Client: The target is the bacterial sulfur carrier protein ThiS: MVCVKVNGRQETLPENYTITQLLSQKELDASYVVVQLNFEIIERSLLSETILNEGDQLEILKFLGGG

The starting antibody Fv, numbered sequentially along each chain, is: VH: QVQLVQSGAEVKKPGSSVKVSCKASGGTSDIYAISWVRQAPGQGLEYLGYIMMVDGHSNYNEKFKGRVTITADKSTSTAYMELSSLRSEDTAVYYCARNDAERLGENYNTEVWGQGTMVTVSS VL: DVVMTQSPLSLPVTLGQPASISCRSSQSLLDLEGDNYLNWFQQRPGQSPRRLIYKASIRDSGVPDRFSGSGSGTDFTLKISRVEAEDVGVYYCMQTRHSPLTFGQGTKLEIK

Here is the predicted structure of the unmutated complex.
């Protein structure tokens, strides 16, 4: 288990958890969000390959209220 | 203050294409989306799609798949909507709208609309 | 697509009286955080749409407090506590929970 800050709140996630898996857990459509990991925008093609690690800070920004 | 200014009215023949521009000015955020919505005369509102200005990612209403293309030029803060294979039923006012990104769980966001662009398709 | 159904479609109202517009969605608009992704728009004659309410109940900046939104899940209501002449126009609900985004048919508010 790793601790990640997601939109300012601590969350405990499985090891080897990807950003795509986190978005799916939250029922968010990636088409309607932008993700910043440690203050860097993550390209959409990399979301399924990007593993969340201990101490990471993730911001999920959305448009239009959802997806 | 954010403003959206759209290109002028267009008259088109069936089978041609139209490209409408939407220029954003003002605002403090560079993370925003431009959506496109149309309204046929005397009819309701219909969603076409959007583009995220930060990375150029776009999404379309499947009803218009293959006919609508939404693009952006970040250097001029301008989004474009192109509709091809025009038919008379595509006659409408085309609006753009801007939404700034909101952090998940926040209750503060902004929405601004352009003035609309009349597109008339007639033979 | 999520179908948004408004009623009534035509709403004549006497100045100073309340008005109420219903919007029903074919699917729940509630997310895991407890937010309802339902917006209300006003379109005055000859003008662009203007958002009044987002997330079912939150008034946009500059929107008079006589406008209020309520509801959850699939059933939503826009209320105007005292209709003014400037409120004439068409009102739309829109869902932003499911792709593609979809609007209701509109409700034309007229002063009788």
């Amino acid at each position: 288990m790793v601790c990640v800050k997601v939109n300012g709140r601590q969350e405990t996630l499985p090891e080897n958890y990807t950003i795509t898996q986190l978005l799916s857990q939250k029922e968010l459509d990636a088409s309607y969000v932008v993700v910043q990991l440690n203050f860097e925008i993550i390209e959409r093609s990399l979301l399924s390959e990007t593993i969340l690690n201990e101490g990471d800070q993730l911001e999920i920004l959305k448009f239009l209220g959802g997806g | 203050q954010v403003q959206l200014v759209q290109s002028g009215a267009e008259v088109k023949k069936p089978g041609s294409s139209v490209k409408v521009s939407c220029k954003a000015s003002g605002g403090t955020s560079d993370i925003y989306a431009i959506s496109w919505v149309r309204q046929a005369p005397g009819q309701g509102l219909e969603y076409l799609g959007y583009i995220m200005m930060v990375d150029g990612h776009s999404n379309y209403n499947e009803k218009f798949k293959g006919r609508v293309t939404i693009t952006a030029d970040k250097s001029t803060s301008t989004a474009y909507m192109e509709l091809s294979s025009l038919r008379s039923e595509d006659t409408a006012v085309y609006y753009c709208a801007r939404n700034d990104a909101e952090r998940l769980g926040e209750n503060y966001n902004t929405e601004v609309w352009g003035q609309g662009t009349m597109v008339t398709v007639s033979s | 697509d999520v179908v948004m159904t408004q009623s009534p479609l035509s709403l004549p109202v006497t100045l100073g009286q309340p008005a109420s517009i219903s919007c029903r969605s074919s699917q729940s608009l509630l997310d895991l955080e407890g937010d309802n992704y339902l917006n209300w728009f006003q379109q005055r004659p000859g003008q662009s749409p203007r958002r009044l309410i987002y997330k079912a109940s939150i008034r946009d900046s500059g929107v008079p407090d006589r406008f209020s939104g309520s509801g959850s899940g699939t059933d939503f209501t826009l209320k105007i506590s005292r209709v003014e002449a400037e409120d004439v126009g068409v009102y739309y609900c829109m869902q932003t929970r499911h792709s593609p985004l979809t609007f209701g048919q509109g409700t034309k508010l007229e002063i009788k």

Consultant: All structures and binding outcomes here are computed predictions, with no experimental measurement behind them.

Client: For the first trial, is predicted binding up, down or flat with VH Y32L+R103F?

Consultant: Down. In CDR-H3, VH R103 forms a salt bridge with target E59 and a hydrogen bond to the target N7 backbone, and phenylalanine makes neither. VH L32 gains packing against target V34 and L61. Losing the positive charge may matter, but the two mutations aren't separated.

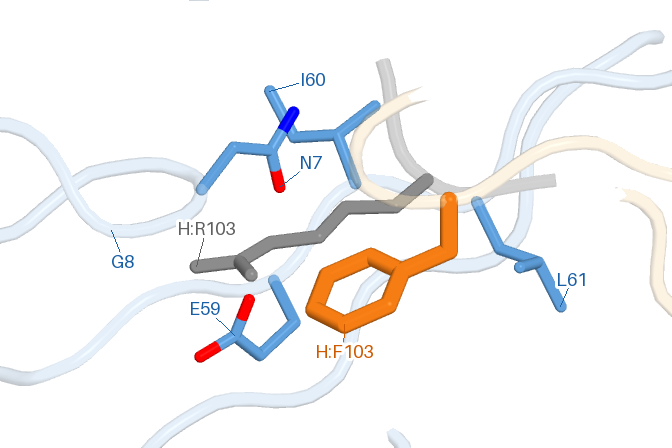
VH R103F near target N7, E59 and L61, with the old side chain gray, the new one orange and target residues blue. In every panel, a dashed line is a polar contact in that particular model; only those that persist from model to model count as bonds in the text.

Client: Would VL R97N hurt the binder's grip?

Consultant: No, predicted binding holds steady. This CDR-L3 residue gives up its salt bridge with target E27 and only grazes target G67, so that bridge seems dispensable. The starting design stays.

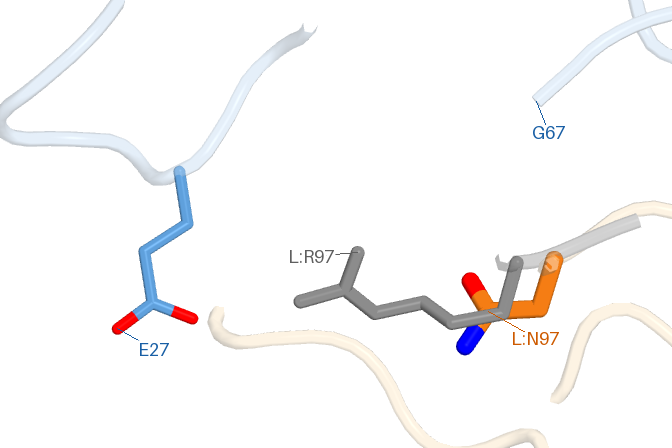
VL R97N with target E27 and G67.

Client: Does VL L32S+T96H+S99G impair binding?

Consultant: No, it is predicted to stay intact. The smaller VL S32 and G99 lose most contact with target K26, E27 and Y32. VL H96 still lies against target L64 and hydrogen bonds to the target backbone at G65 and G66, which may compensate. Ties like this aren't carried forward.

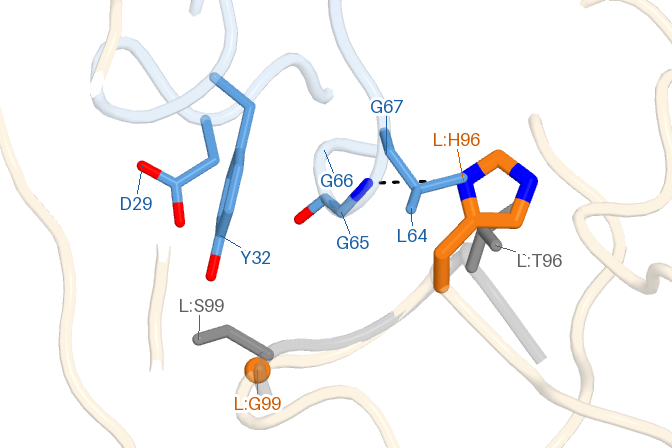
VL T96H+S99G with target Y32, L64, G65 and G66.

Client: Is VH D100F with VL Y37D+S99M worse than the best design so far?

Consultant: No, they're predicted to be comparable. In CDR-L1, VL Y37D loses a hydrogen bond to target K62 and packing against target K62 and G65. VL M99 keeps contact with target Y32 without the hydrogen bond, and VH 100 remains peripheral. The contacts don't explain why these losses are tolerated.

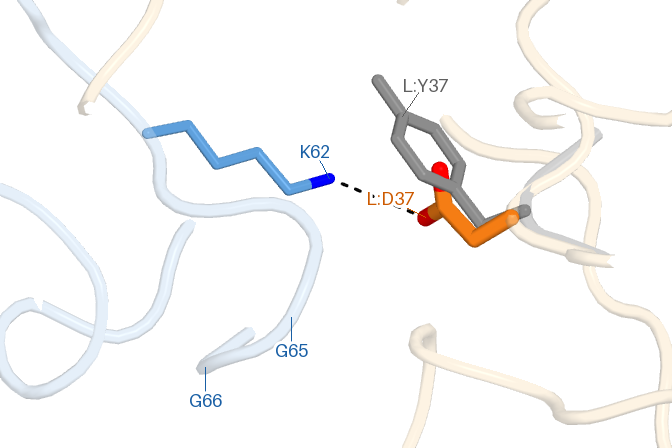
VL Y37D with target K62, G65 and G66.

Client: Would VH D100S with VL H98S+S99W be expected to raise or lower binding?

Consultant: Neither, most likely. VH 100 only brushes the target, and VL 98 has no lasting contact before or after. VL W99 rests against target Y32 without serine's hydrogen bond, suggesting that this position accepts very different sizes.

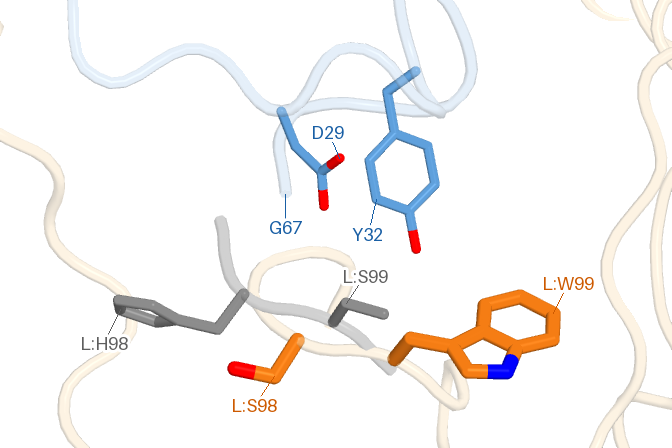
VL H98S+S99W with target D29, Y32 and G67.

Client: Up, down or flat for VH E102D+L104T with VL E33R?

Consultant: Flat, in the prediction. VH D102 keeps the backbone hydrogen bond to target K62, which needs no particular side chain. VH T104 loses leucine's contacts with target L28, I60 and K62, and VL E33R trades a salt bridge with target R9 for a like charge near target K26. Why this costs nothing overall is unclear.

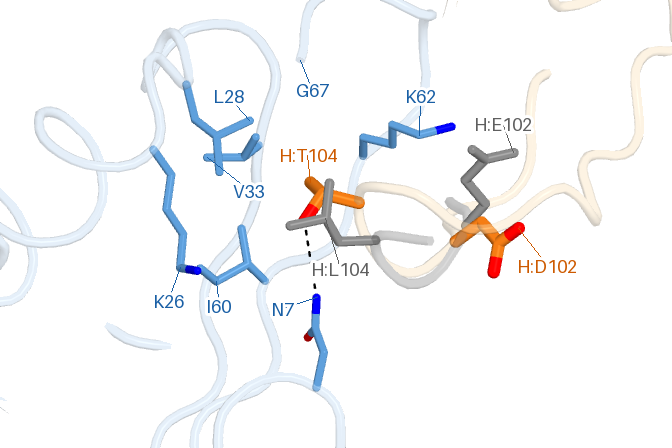
VH E102D+L104T with target N7, L28, I60 and K62.

Client: Would VH A101L hurt the grip on the target?

Consultant: No, it is predicted to improve it, and this becomes the best design so far. The CDR-H3 alanine touches target L61 and F63, while leucine also reaches target V34 and K62. VH Y50 and N99 gain contact with target F63 too. The larger nonpolar side chain probably fills this mostly hydrophobic patch more completely.

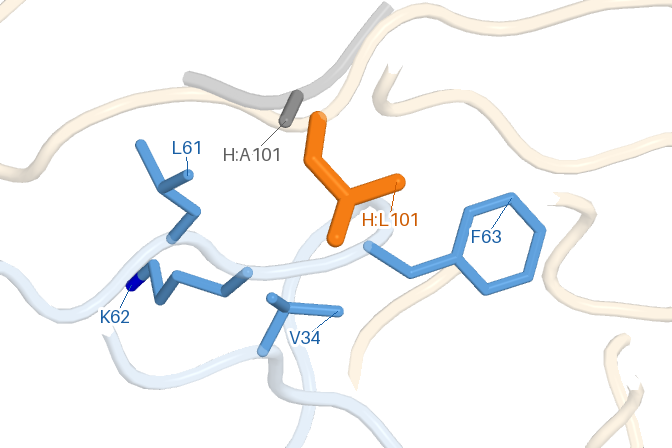
VH A101L with target V34, L61, K62 and F63.

Client: Does adding VH H57G impair binding?

Consultant: Yes, predicted binding is impaired. This CDR-H2 histidine hydrogen bonds to the target S31 backbone and lies against target S31 and R44. Glycine leaves only a faint contact with that arginine. As the sole mutation, it suggests that the side chain helps, though added loop flexibility could also contribute.

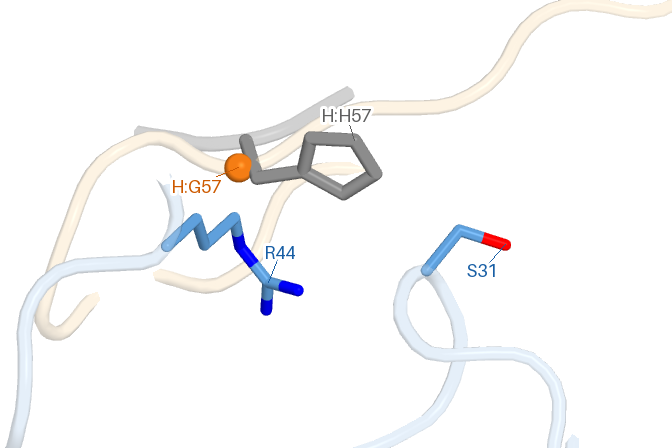
VH H57G with target S31 and R44.

Client: Is VH M52Q+H57N+L101Y worse than the best design so far?

Consultant: Yes, it is predicted to be worse, and the binder shifts on the target. VH Q52 exchanges packing against target Y32 and F63 for hydrogen bonds to target S31 and R44. VH N57 keeps its hydrogen bond but packs less, and VH Y101 loses target V34 while bonding to the target F63 backbone. The added polar contacts may not repay the lost packing.

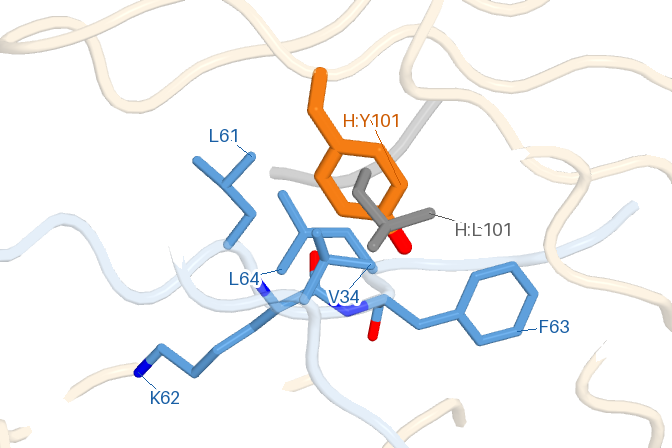
VH L101Y with target V34, L61, K62 and F63.

Client: Should VL L32I+R97E raise or lower binding?

Consultant: Neither; it is expected to stay unchanged. VL I32 keeps contact with target E27 but loses target K26. VL R97 only skims the target's tail in the best design so far, whereas glutamate touches target G65 and makes a backbone hydrogen bond with target G67. Charge at VL 97 appears to matter little.

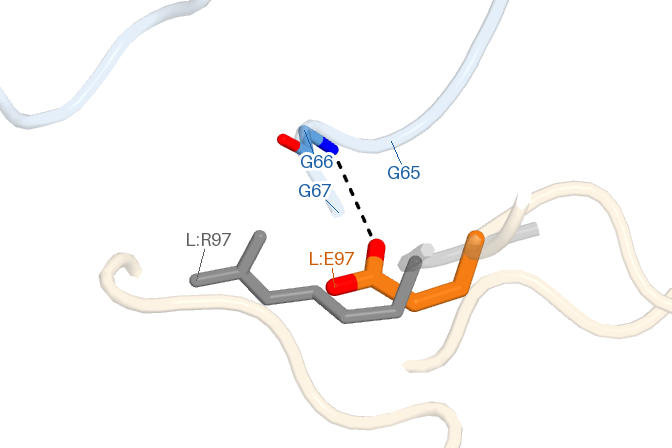
VL R97E with target G65, G66 and G67.

Client: Does binding go up, down or stay flat with VH M52V+E102Y?

Consultant: Down, by prediction. The shorter VH V52 loses methionine's packing against target Y32 and F63, while VH Y102 preserves the backbone bond to target K62. That points toward VH 52 as the cause, though this trial doesn't isolate it.

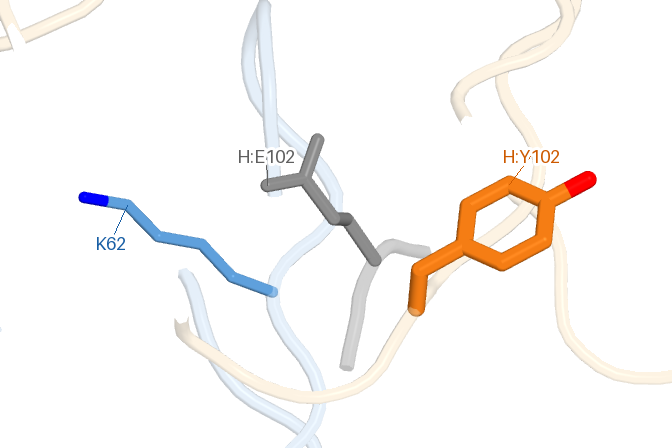
VH E102Y with target K62.

Client: Would VH D55E+R103Y loosen the binder's hold?

Consultant: Yes, it is expected to weaken binding. VH E55 retains the salt bridge with target R44. VH Y103 still touches target L61, but loses arginine's links to target N7 and E59. An uncharged ring may suit this spot beside an acidic residue poorly, although the longer acid at VH 55 could also cost something.

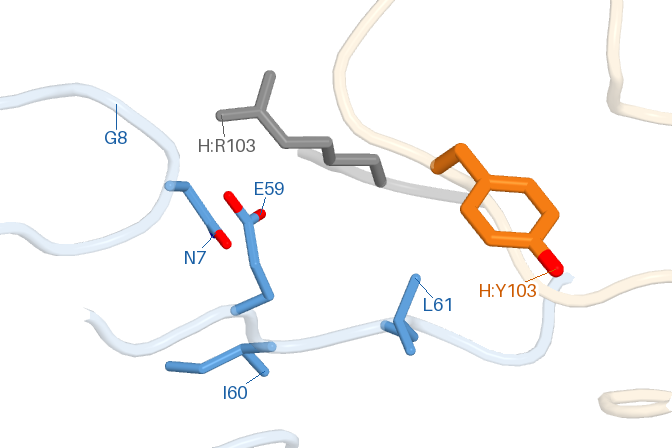
VH R103Y with target N7, E59 and L61.

Client: Does VH M52Y with VL Y37Q impair binding?

Consultant: No, modelled binding is left intact. VH Y52 keeps the packing against target Y32 and F63, hydrogen bonds to their backbones and reaches target V34. VL Q37 loses the hydrogen bond to target K62 and contact with target L64. Gains and losses may cancel.

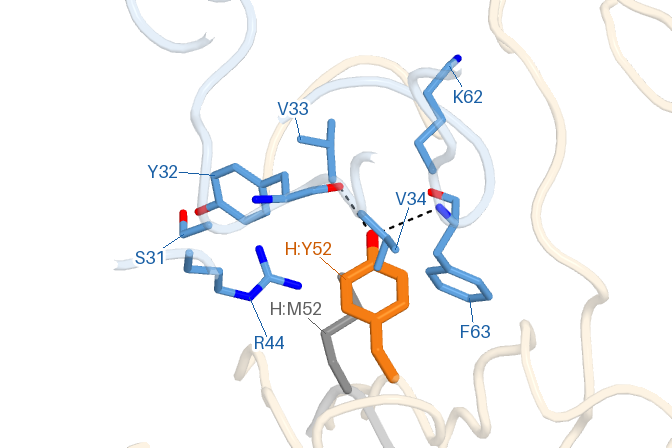
VH M52Y with target Y32, V34 and F63.

Client: Is VH N99Q worse at binding than the best design so far?

Consultant: No, the predictions are comparable. Both amides sit against target F63 and L64, so the extra methylene seems to fit without adding anything useful.

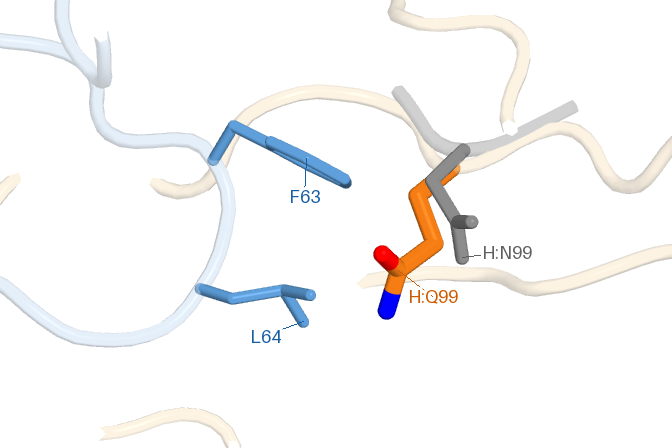
VH N99Q with target F63 and L64.

Client: Would you expect VH Y50K+R103I with VL Y37R to raise or lower binding?

Consultant: Lower it, according to the prediction. VH K50 keeps target F63 but loses target S31 and Y32, and VH I103 loses target N7 and E59. VL R37 replaces a hydrogen bond to target K62 with a nearby positive charge. Lost contacts and repulsion could both contribute.

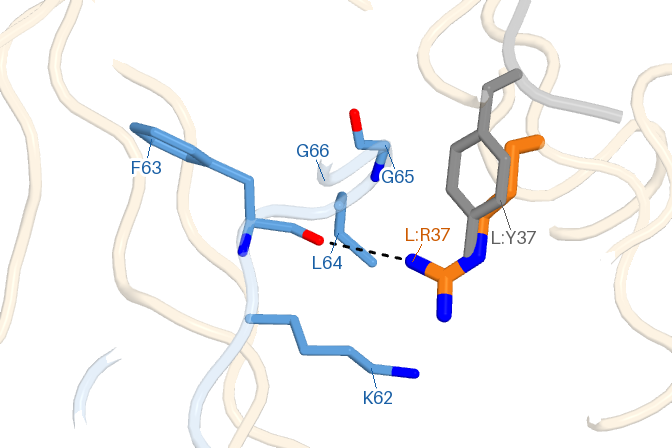
VL Y37R with target K62, L64 and G65.

Client: Up, down or flat: how does VH I31L+R103K affect binding?

Consultant: Up, in the prediction, so both mutations join VH A101L in the best design so far. In CDR-H1, VH L31 keeps target L61 but loses target V34. VH K103 also touches target L61 and stays positive, without arginine's bonds to target N7 and E59, so that salt bridge appears unnecessary. VH M52 gains target V33, but the contacts don't readily explain the improvement.

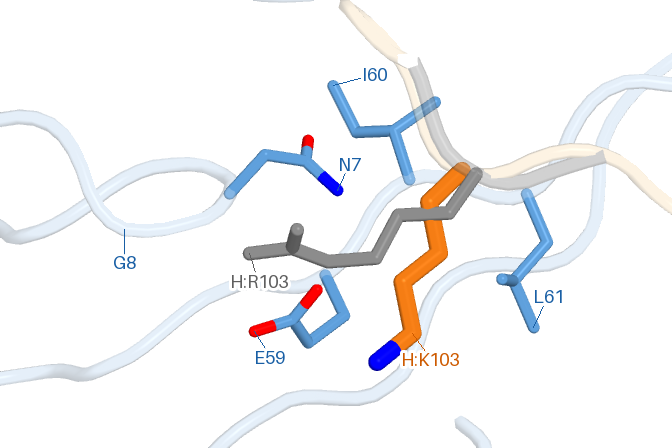
VH R103K with target N7, E59 and L61.

Client: Would VH S35T+D55E+L101I hurt the grip?

Consultant: Yes, predicted binding is far weaker, and the binder changes position. VH I101 loses target V34 and F63, while VH E55 keeps the bridge to target R44 and VH T35 picks up target G66. Isoleucine branches closer to the backbone than leucine and may fit the patch poorly, but no single mutation can be blamed.

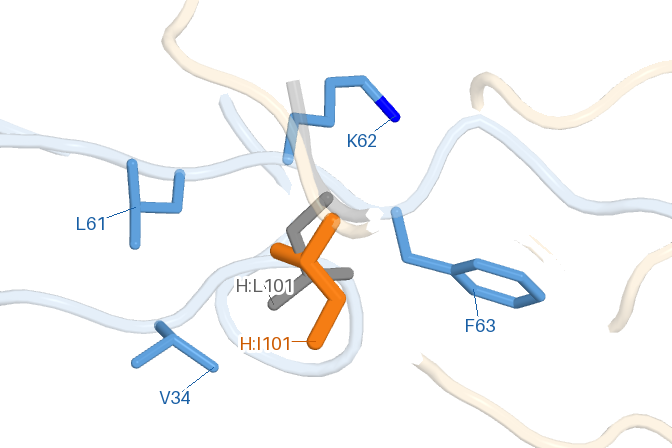
VH L101I with target V34, L61, K62 and F63.

Client: Does VH S35T+Y50F+N59T impair binding?

Consultant: No, it improves predicted binding, and all three are carried forward. VH F50 keeps its ring against target Y32 and F63 but gives up the hydrogen bond to the target S31 backbone, while VH H57 gains a bond to that serine. VH 35 and 59 make only glancing contact before and after. The ring seems to matter more than its hydroxyl, though the source of the gain is unresolved.

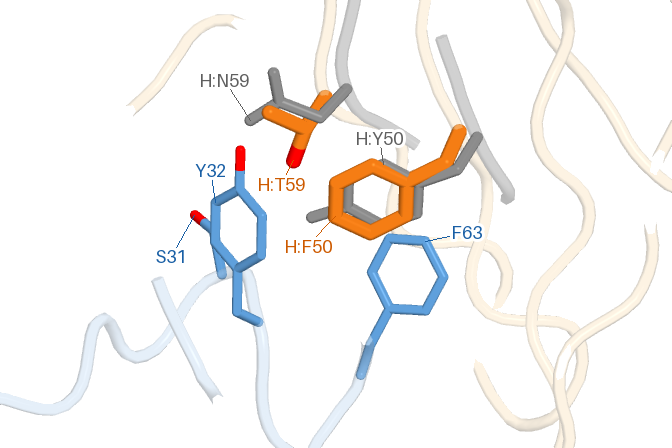
VH Y50F+N59T with target S31, Y32 and F63.

Client: Which design is best overall?

Consultant: The one carrying VH I31L+S35T+Y50F+N59T+A101L+R103K, with VL unchanged. It is predicted to bind far better than the start, with a confidently modelled interface. Its sequence is: VH: QVQLVQSGAEVKKPGSSVKVSCKASGGTSDLYAITWVRQAPGQGLEYLGFIMMVDGHSTYNEKFKGRVTITADKSTSTAYMELSSLRSEDTAVYYCARNDLEKLGENYNTEVWGQGTMVTVSS VL: DVVMTQSPLSLPVTLGQPASISCRSSQSLLDLEGDNYLNWFQQRPGQSPRRLIYKASIRDSGVPDRFSGSGSGTDFTLKISRVEAEDVGVYYCMQTRHSPLTFGQGTKLEIK

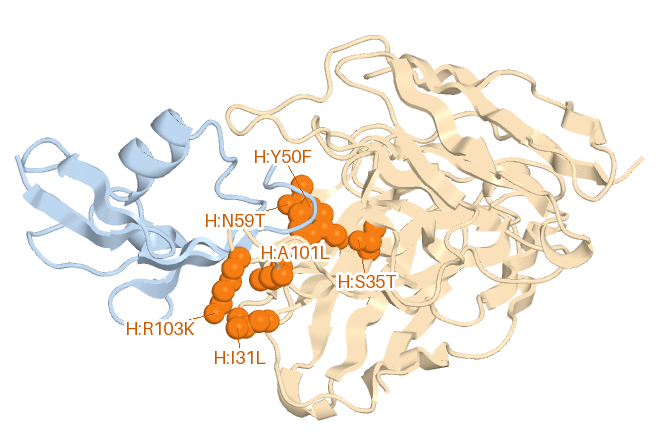
The final complex, with the target pale blue, the binder pale orange and side chains that differ from the start as orange spheres.

Client: What does this target want from a binder?

Consultant: The predictions favor nonpolar packing over target Y32, V34, L61 and F63. Leucine at VH 101 has the clearest support, since it helps as a lone mutation. Around it, they favor leucine at VH 31, an aromatic ring at VH 50 and a large side chain such as methionine at VH 52.

At the polar edges, they favor keeping VH H57 against target S31 and R44, VH D55 paired with that arginine, and a positive residue at VH 103. VH 102 holds target K62 through its backbone, and VL 97 and 99 tolerate varied side chains.

They argue against glycine at VH 57. Less firmly, because these come in combinations, they disfavor tyrosine or isoleucine at VH 101, valine or glutamine at VH 52, glutamate at VH 55, uncharged hydrophobic residues at VH 103, and positive charges at VH 50 or VL 37.